# Nanobody substitutions against a putative phage abortive infection protein

Our target was a putative phage abortive infection protein from Enterobacteriaceae.

Target sequence: MNREQKLSHYYRFVYNLLKFIDGSNLSDVHKKKYVNILRAQLSDYELLMLFYNGQSPKGKKFIFYFEKYSLLDNLPVNKLIFKIHVVFCEKSAWGDNDEALRYFPQTD

Starting nanobody, numbered sequentially: QVQLVESGGGLVQPGGRLRLSCAASGFTGGIKVMQWYRQSPGTERELVAAIAIRSGITDYGDSVKGRFTISRDNAKTTVYLEMNSLKPEDTATYYCSAKDRYNTYWGRGTQVTVSS

This is the structural model for those sequences.
């Protein structure tokens, strides 16, 4: 199994877990709680790989969850290929990630 | 429909300069970033330069910093790549890319050849 096939299985697992939590009958507060627990299990490299997988045709469905649950809150922006790539997702995906938020225009 | 058309490629001597253009049409707003990639035969595409369309913030690959400049026109429909101090290793097909929230669009590429 090559590297691409191993990563595809990993992304599918993470996606299905997010989909399960999001599609449950839990309140939004509880959904956020469980997604935060999942996020805490992800290393910086896993989160980085999820981010770039989200820019592919197969992975773009992740963008909804990034933005809804602020999954990129603690992604180190200095590990991106280009720091400007923070704008590939909406501001909400970054939560309180101050380094990333600098790349979004100030709005009134 | 978003359409990206590159131009400005060609043959140039080492130390020369070229200006690439990428004209975007058919998008209704929402393009977040436009980028230049390059690819030599037998290699993967390399990210060269990017510009965030609304803010104007730019970023560059290490191999081109200080030599290449990405910019946009006032209408934000065309981006440019000014390539100075060109080297043989800059020889590649250069692709324009645009990214909105969910989709990536690609141009057909323009060839840049740097040869003595």
């Amino acid at each position: 199994m090559n590297r691409e096939q191993k990563l595809s299985h990993y992304y599918r697992f993470v996606y299905n877990l997010l989909k399960f939590i999001d599609g449950s009958n839990l309140s939004d507060v509880h959904k956020k709680k469980y997604v935060n627990i999942l996020r805490a299990q992800l290393s910086d490299y896993e989160l980085l790989m999820l981010f770039y997988n989200g820019q592919s045709p197969k992975g773009k469905k992740f963008i909804f969850y990034f933005e809804k649950y602020s999954l990129l809150d603690n992604l180190p922006v200095n590990k991106l290929i280009f720091k400007i790539h923070v704008v590939f997702c909406e501001k909400s995906a970054w939560g309180d990630n101050d380094e990333a938020l600098r790349y979004f225009p100030q709005t009134d | 429909q978003v359409q990206l058309v590159e131009s400005g490629g060609g043959l140039v001597q080492p130390g020369g300069r070229l200006r690439l253009s990428c004209a975007a049409s058919g998008f209704t707003g929402g393009i977040k970033v436009m980028q230049w990639y390059r690819q030599s035969p037998g290699t993967e595409r390399e990210l060269v330069a990017a510009i965030a369309i609304r803010s104007g913030i730019t970023d560059y690959g290490d191999s081109v910093k200080g030599r290449f400049t990405i910019s946009r026109d006032n209408a934000k429909t065309t981006v440019y790549l000014e390539m100075n101090s060109l080297k043989p290793e800059d020889t590649a097909t250069y692709y324009c890319s645009a990214k909105d929230r969910y989709n990536t669009y690609w141009g057909r590429g323009t060839q840049v050849t740097v040869s003595s």

All the structures and binding effects you will see were computed rather than measured, and they could be mistaken.

## S55T+N103L

We begin with S55T+N103L, and the predicted verdict was a gain. In the binder's CDR2, Ser55 had no steady partner, whereas threonine, with its extra methyl group, rested against target Pro105. In CDR3, Asn103 had hydrogen-bonded to target Lys60, which leucine only grazed.

The new nonpolar contact may have outweighed the lost bond, although neither substitution was tried alone. This mutant became the template, our name for the best design so far.

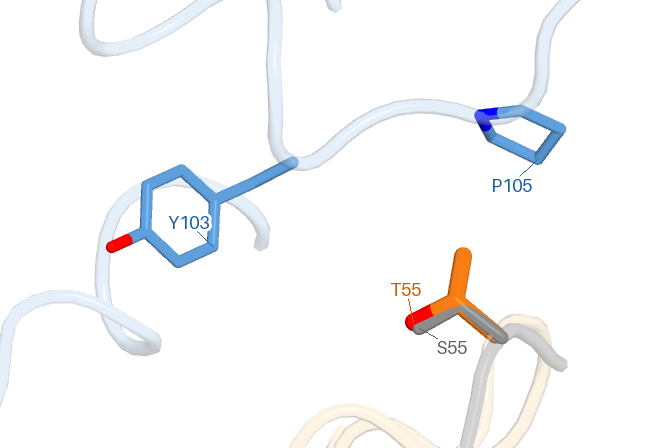
S55T near target Tyr103 and Pro105, with the old side chain gray, the new one orange and target residues blue. Throughout, dashed lines are the polar contacts of just the one model drawn; some don't hold up in repeat predictions, and the text doesn't count them.

## K32R+K99V

For K32R+K99V, the predicted binding outlook was neutral. In CDR1, Lys32 had lain against target Val87 and Phe88 and formed a salt bridge with Glu90. Arginine kept all that and added a hydrogen bond to the Phe88 backbone.

In CDR3, Lys99 had touched target Phe88 and hydrogen-bonded to target Gln55, but the shorter valine reached only Phe88. Binder Leu103 also picked up target Pro57. Perhaps gains and losses cancelled, and we kept the template.

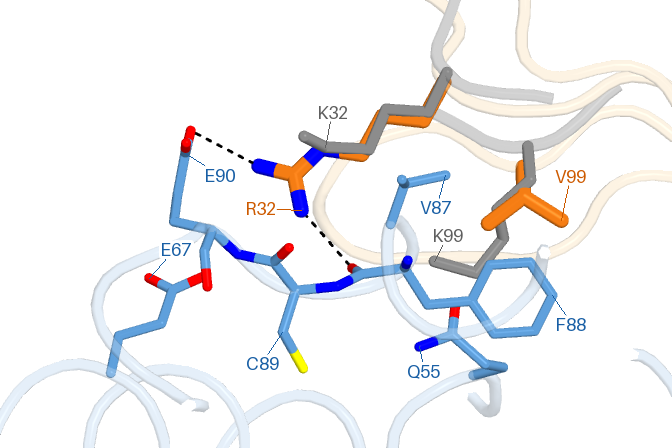
K32R+K99V with target Gln55, Glu67, Val87, Phe88, Cys89 and Glu90.

## K99V+T104D

The K99V+T104D mutant was computed to make little difference to binding. Valine again kept target Phe88 and gave up Gln55, while binder position 104 in CDR3 only brushed Gln55, as either threonine or aspartate.

Elsewhere, binder Lys32 gained a hydrogen bond to the target's Val87 backbone, Arg101 gained a salt bridge to Glu90, and Tyr102 left target Ile63. The Gln55 bond thus seemed dispensable in this setting. The template stayed.

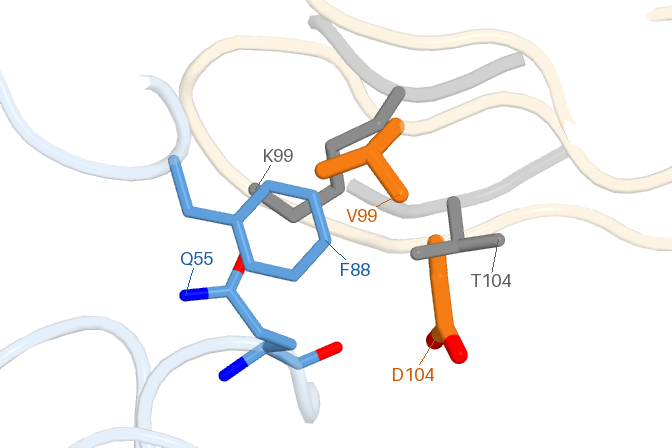
K99V+T104D with target Gln55 and Phe88.

## D59R+T104I

Now consider D59R+T104I. Relative to the template, predicted affinity fell sharply, and no reliable bound arrangement emerged. Asp59, in CDR2, had sat against target Phe82 and Ile84 and hydrogen-bonded to the backbone of Lys83.

A carboxylate is well suited to accepting a backbone hydrogen bond, a job arginine's long, positive side chain cannot do. Since binder Thr104 had hardly touched the target, position 59 was the likelier culprit. We set this mutant aside.

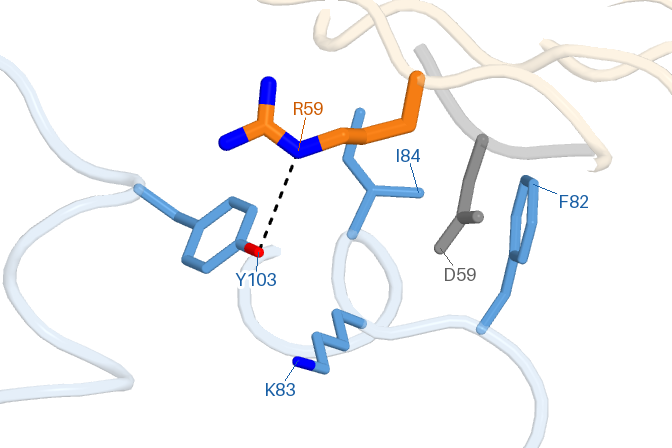
D59R with target Phe82, Lys83, Ile84 and Tyr103.

## K32R+R54L+K99W+L103N

When K32R+R54L+K99W+L103N went into the template, modelled binding declined steeply. Binder Arg32 held the salt bridge to target Glu90 but not the contacts with Val87 and Phe88, which Trp99 now covered at the expense of Gln55. Leu54 in CDR2 touched target Pro105, as arginine had, and the restored Asn103 did not recover its bond to Lys60.

Binder Thr55 gained target Phe104 and Arg101 gained Glu90, while Tyr102 lost Ile63. The bulky tryptophan may have crowded its neighbor, but four substitutions left the cause uncertain. None was kept.

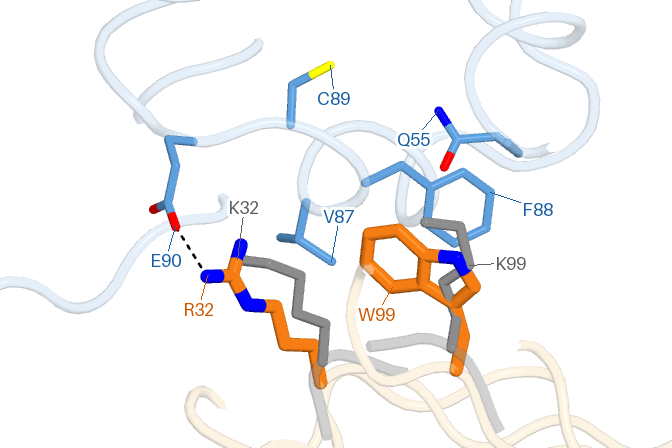
K99W and K32R with target Gln55, Val87, Phe88, Cys89 and Glu90.

## Q35M+I51L+D59N+R101E

Against the template, Q35M+I51L+D59N+R101E was predicted to be far weaker, with no trustworthy docking. Three polar contacts were at stake: Gln35 in CDR1 with target His85, Asp59 with the Lys83 backbone, and Arg101 in CDR3 with target Glu67. Ile51, in CDR2, had only skimmed target Ile84.

Methionine is a poor hydrogen-bond partner, asparagine lacks aspartate's charge, and glutamate would repel Glu67. Any of these could have mattered, and the template stood.

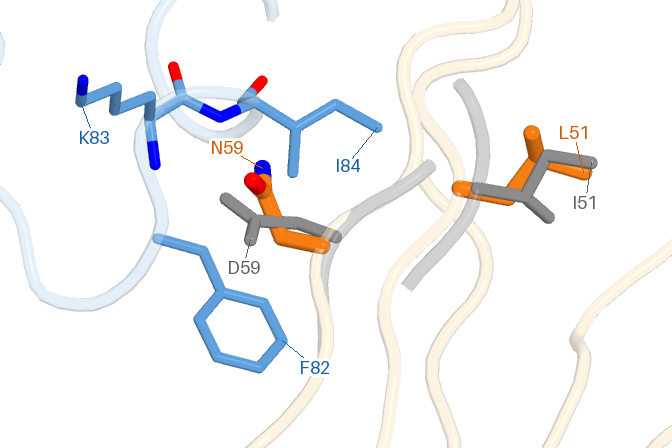
D59N and I51L, laid onto the template's pose, with target Phe82, Lys83 and Ile84.

## A50V+R101P

Next came A50V+R101P, and the predicted verdict was a heavy loss. The binder could not be placed with confidence. Ala50 in CDR2 had nestled against target Phe82, where a branched valine might not fit. Proline at binder position 101 could not form the salt bridge to target Glu67, and would also constrain the CDR3 backbone. We could not separate these explanations, and kept neither substitution.

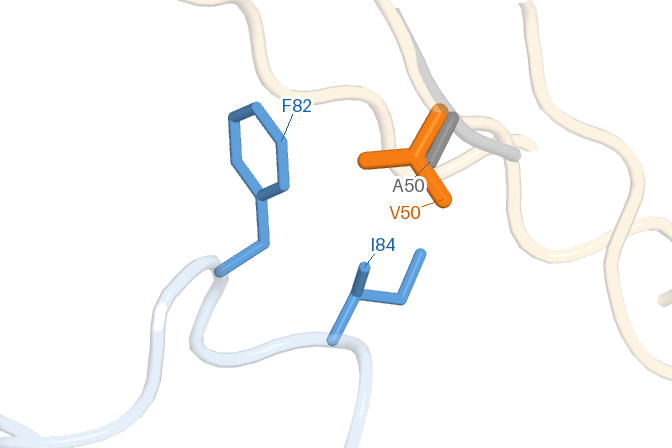
A50V with target Phe82 and Ile84.

## A52Y+Y102L

The binding outlook for A52Y+Y102L was computed as neutral. In CDR2, Ala52 had touched target Ile84, and the larger tyrosine reached Val87 as well. In CDR3, Tyr102 had lain against target Lys60 and Ile63, while leucine kept only Ile63.

Binder Lys32 gained the Val87 backbone bond and Arg101 the Glu90 salt bridge, but Thr55 lost Pro105. There was apparently room for a ring at position 52, with no net benefit in this pairing. The template was unchanged.

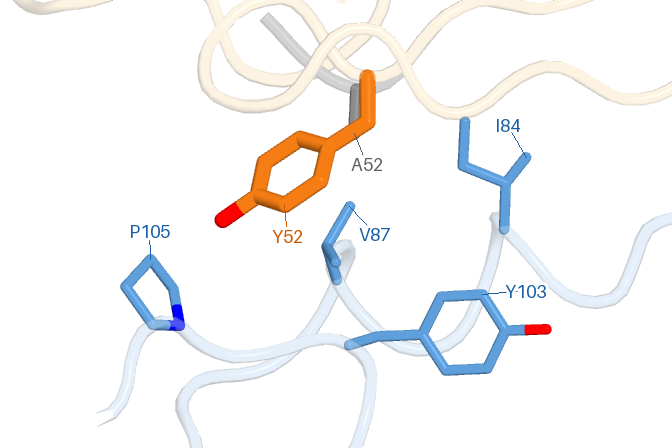
A52Y with target Ile84, Val87, Tyr103 and Pro105.

## I51F+D59I+R101K+Y102A

The I51F+D59I+R101K+Y102A mutant was predicted to be strongly detrimental, and its placement was unresolved. Isoleucine at binder position 59 offered no side-chain acceptor for the target's Lys83 backbone. Lysine at 101 kept the charge, though not arginine's geometry for pairing with Glu67.

Phenylalanine added bulk at 51, beside target Ile84, and alanine removed the ring that had met Lys60 and Ile63. With so many plausible causes, we could blame no single one. The mutant was dropped.

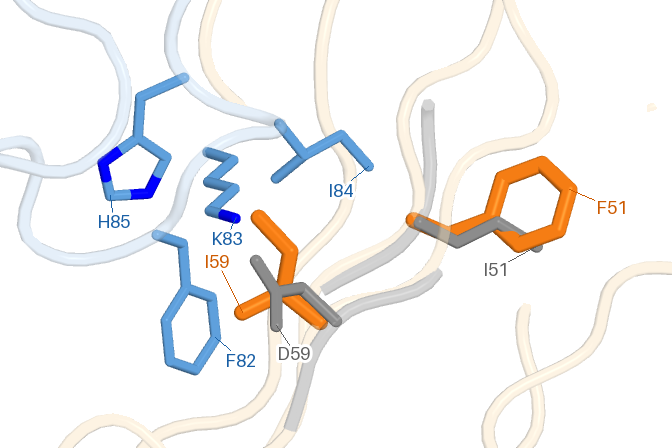
D59I and I51F, laid onto the template's pose, with target Phe82, Lys83, Ile84 and His85.

## D59I+Y102S

Take D59I+Y102S. Expected affinity was far below the template's, again without a dependable bound structure. Serine removed the binder's aromatic contact with target Lys60 and Ile63.

You might think isoleucine would suit the oily target residues Phe82 and Ile84. But Asp59 had also been bonding to the backbone between them, and covering a backbone group without giving it a partner is generally costly. That was one possible reading, and we retained the template.

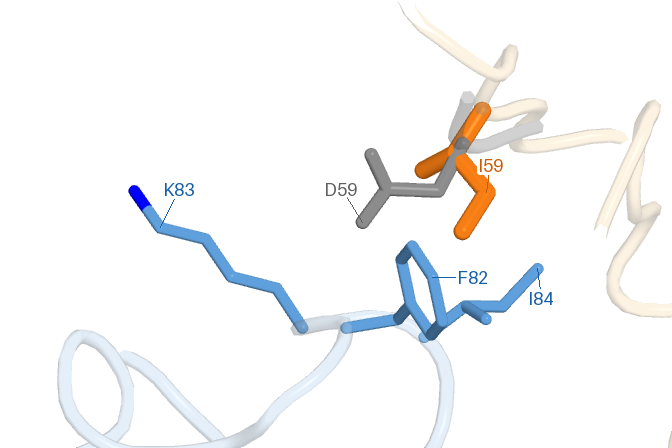
D59I with target Phe82, Lys83 and Ile84.

## D59K+K99L

With D59K+K99L introduced, predicted binding dropped severely, and no convincing complex formed. Leucine at binder position 99 could not hydrogen-bond to target Gln55, but valine had been tolerated without that bond. Suspicion therefore fell more on position 59, where lysine reversed the charge and removed the acceptor facing the target's Lys83 backbone. Neither substitution went forward.

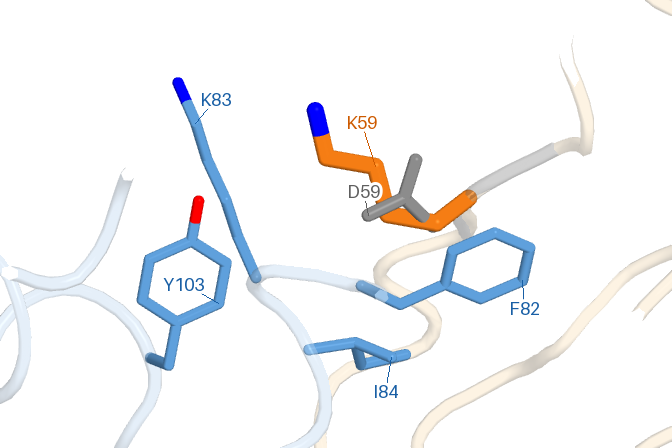
D59K, laid onto the template's pose, with target Phe82, Lys83, Ile84 and Tyr103.

## K32R+I57Q+D100S+Y102D

Compared with the template, K32R+I57Q+D100S+Y102D was modelled as stronger. Binder Arg32 kept lysine's contacts and added hydrogen bonds to the backbones of target Val87 and Phe88. In CDR2, Gln57 leaned on target Tyr103, as isoleucine had.

In CDR3, position 100 had no steady partner before or after. Asp102 stayed against target Lys60, a reasonable neighbor for an acid, and gave up Ile63, which binder Arg101 took over. Arg32 had appeared before without a net gain, so the credit belonged to the combination. This became the new template.

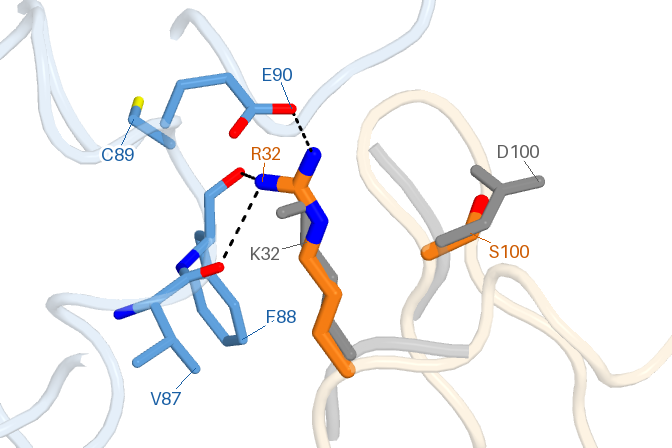
K32R and D100S with target Val87, Phe88, Cys89 and Glu90.

## Q57I+K99I

For Q57I+K99I, the computed verdict was a large loss. Binder Ile57 added target Ile84 to its Tyr103 contact, while Ile99 kept Phe88 and lost Gln55. Arg101 gained the Glu90 salt bridge but left Ile63.

Two hydrogen bonds to the target backbone also disappeared, from Arg32 to Val87 and from Asp59 to Ile84. Earlier templates had carried Ile57, and Val99 had been tolerated, so the damage may have depended on these surrounding shifts. The template stayed.

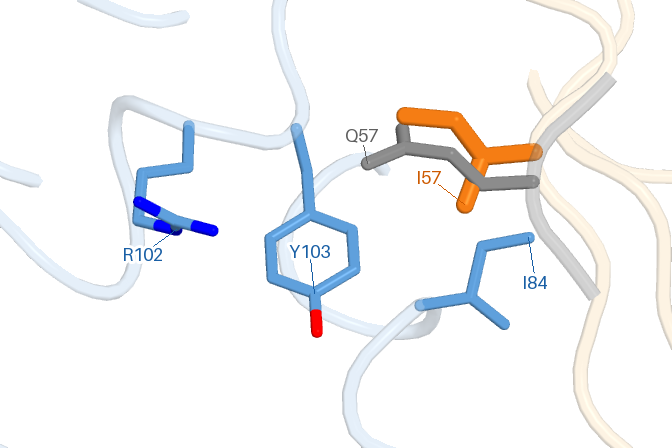
Q57I with target Ile84, Arg102 and Tyr103.

## R54W+Q57V

The predicted outlook for R54W+Q57V was strongly negative. In CDR2, Arg54 had touched only target Pro105, while tryptophan spread over Val87, Phe104 and Pro105. Val57 met target Ile84 as well as Tyr103, and binder Arg101 settled against Glu90.

However, binder Arg32 lost both its packing and its backbone bond at Phe88, and Asp59 lost its packing on Ile84. The new hydrophobic groups may have displaced better contacts, so we kept neither.

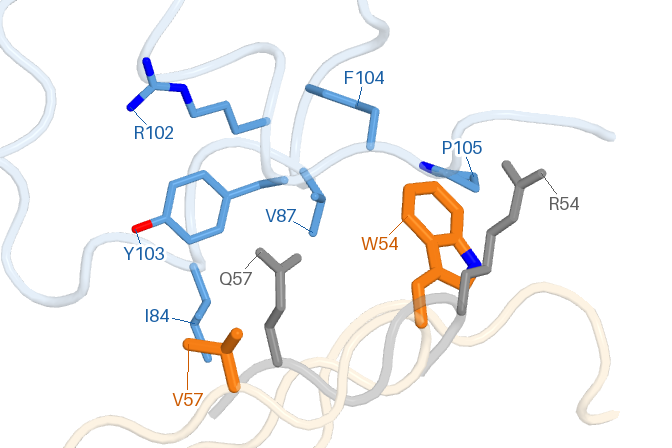
Q57V+R54W with target Ile84, Val87, Arg102, Tyr103, Phe104 and Pro105.

## R32L+T55M

The R32L+T55M mutant was predicted to be beneficial. Binder Leu32 stayed on target Val87 and Phe88, surrendering arginine's backbone bonds and its salt bridge to Glu90. Met55 extended threonine's contact with target Pro105 to Phe104, while binder Arg101 lost Ile63.

Both new side chains are nonpolar and faced nonpolar partners, which may have repaid the lost polar bonds. We could not divide the credit, and both entered the template.

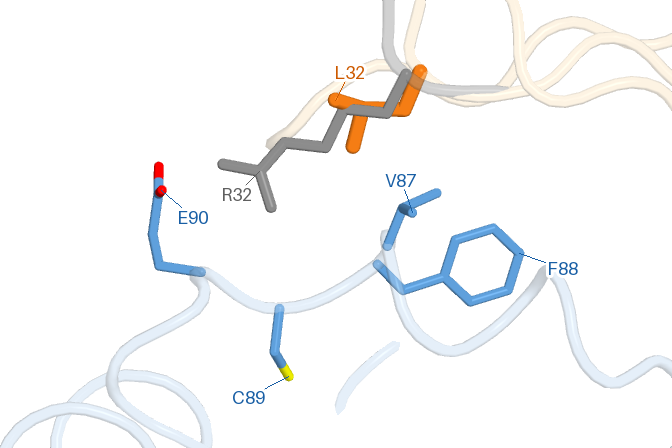
R32L with target Val87, Phe88, Cys89 and Glu90.

## V33Y+A52V+D59V+R101M

Consider V33Y+A52V+D59V+R101M. Predicted affinity was greatly lowered relative to the template, and no credible pose was found. Val33 in CDR1 had touched target Phe88, Ala52 had touched Ile84, and both were enlarged.

Valine at 59 could not reproduce aspartate's bonds to the target's Lys83 and Ile84 backbones, nor methionine at 101 the salt bridges to Glu67 and Glu90. Losing both polar anchors was a plausible cause, and the template stood.

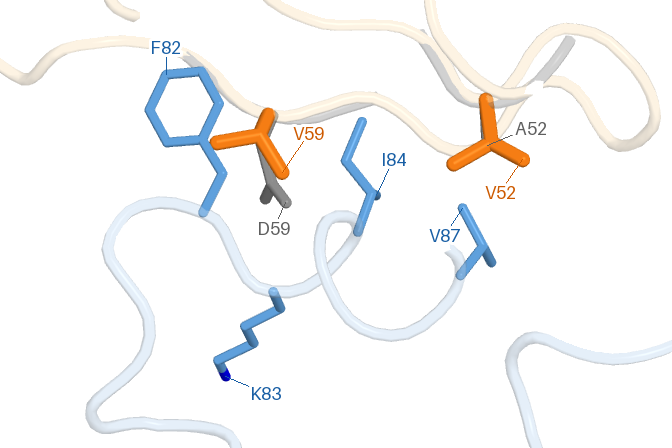
D59V and A52V, laid onto the template's pose, with target Phe82, Lys83, Ile84 and Val87.

## What this target wants

The best design came from the R32L+T55M mutant and carried K32L+S55M+I57Q+D100S+Y102D+N103L relative to the start. It was predicted to bind far better than the starting nanobody, with moderate confidence in its interface.

Final sequence: QVQLVESGGGLVQPGGRLRLSCAASGFTGGILVMQWYRQSPGTERELVAAIAIRMGQTDYGDSVKGRFTISRDNAKTTVYLEMNSLKPEDTATYYCSAKSRDLTYWGRGTQVTVSS

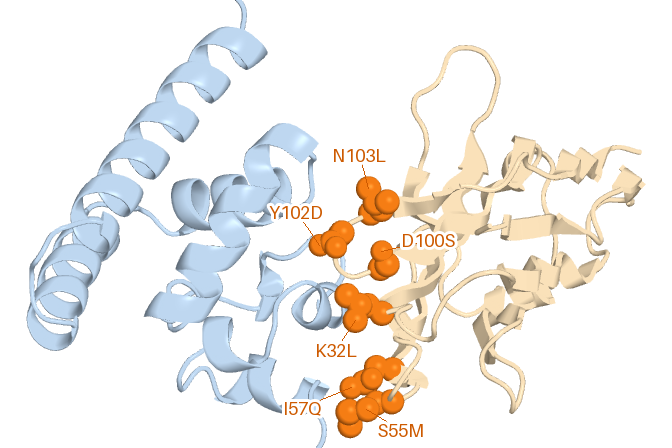
The final complex, with the target pale blue, the binder pale orange and side chains that differ from the start as orange spheres.

So what did the predictions favor? First, nonpolar cover for the target's hydrophobic residues: binder Leu47 in the framework on Phe82, Ala50 and Ala52 on Ile84, Leu32 on Val87 and Phe88, Val33 on Phe88, and Met55 on Phe104 and Pro105. Binder Arg54 and Gln57 lined the patch at Pro105 and Tyr103.

Second, they favored keeping the polar anchors, above all binder Asp59 on the Lys83 and Ile84 backbones and Arg101 between Glu67 and Glu90. Every mutant replacing either lost its reliable pose, although neither was ever replaced alone. Binder Gln35 on His85 and Lys99 on Gln55 also remained, with valine tolerated at 99, and position 102 did not need its ring.

Finally, they argued against adding hydrophobic bulk indiscriminately. Mutants with tryptophan at 54 or 99, or a branched hydrophobe in place of Gln57, made new contacts but lost established ones and fared far worse. The favored binder covered the nonpolar patch while leaving its anchors in place.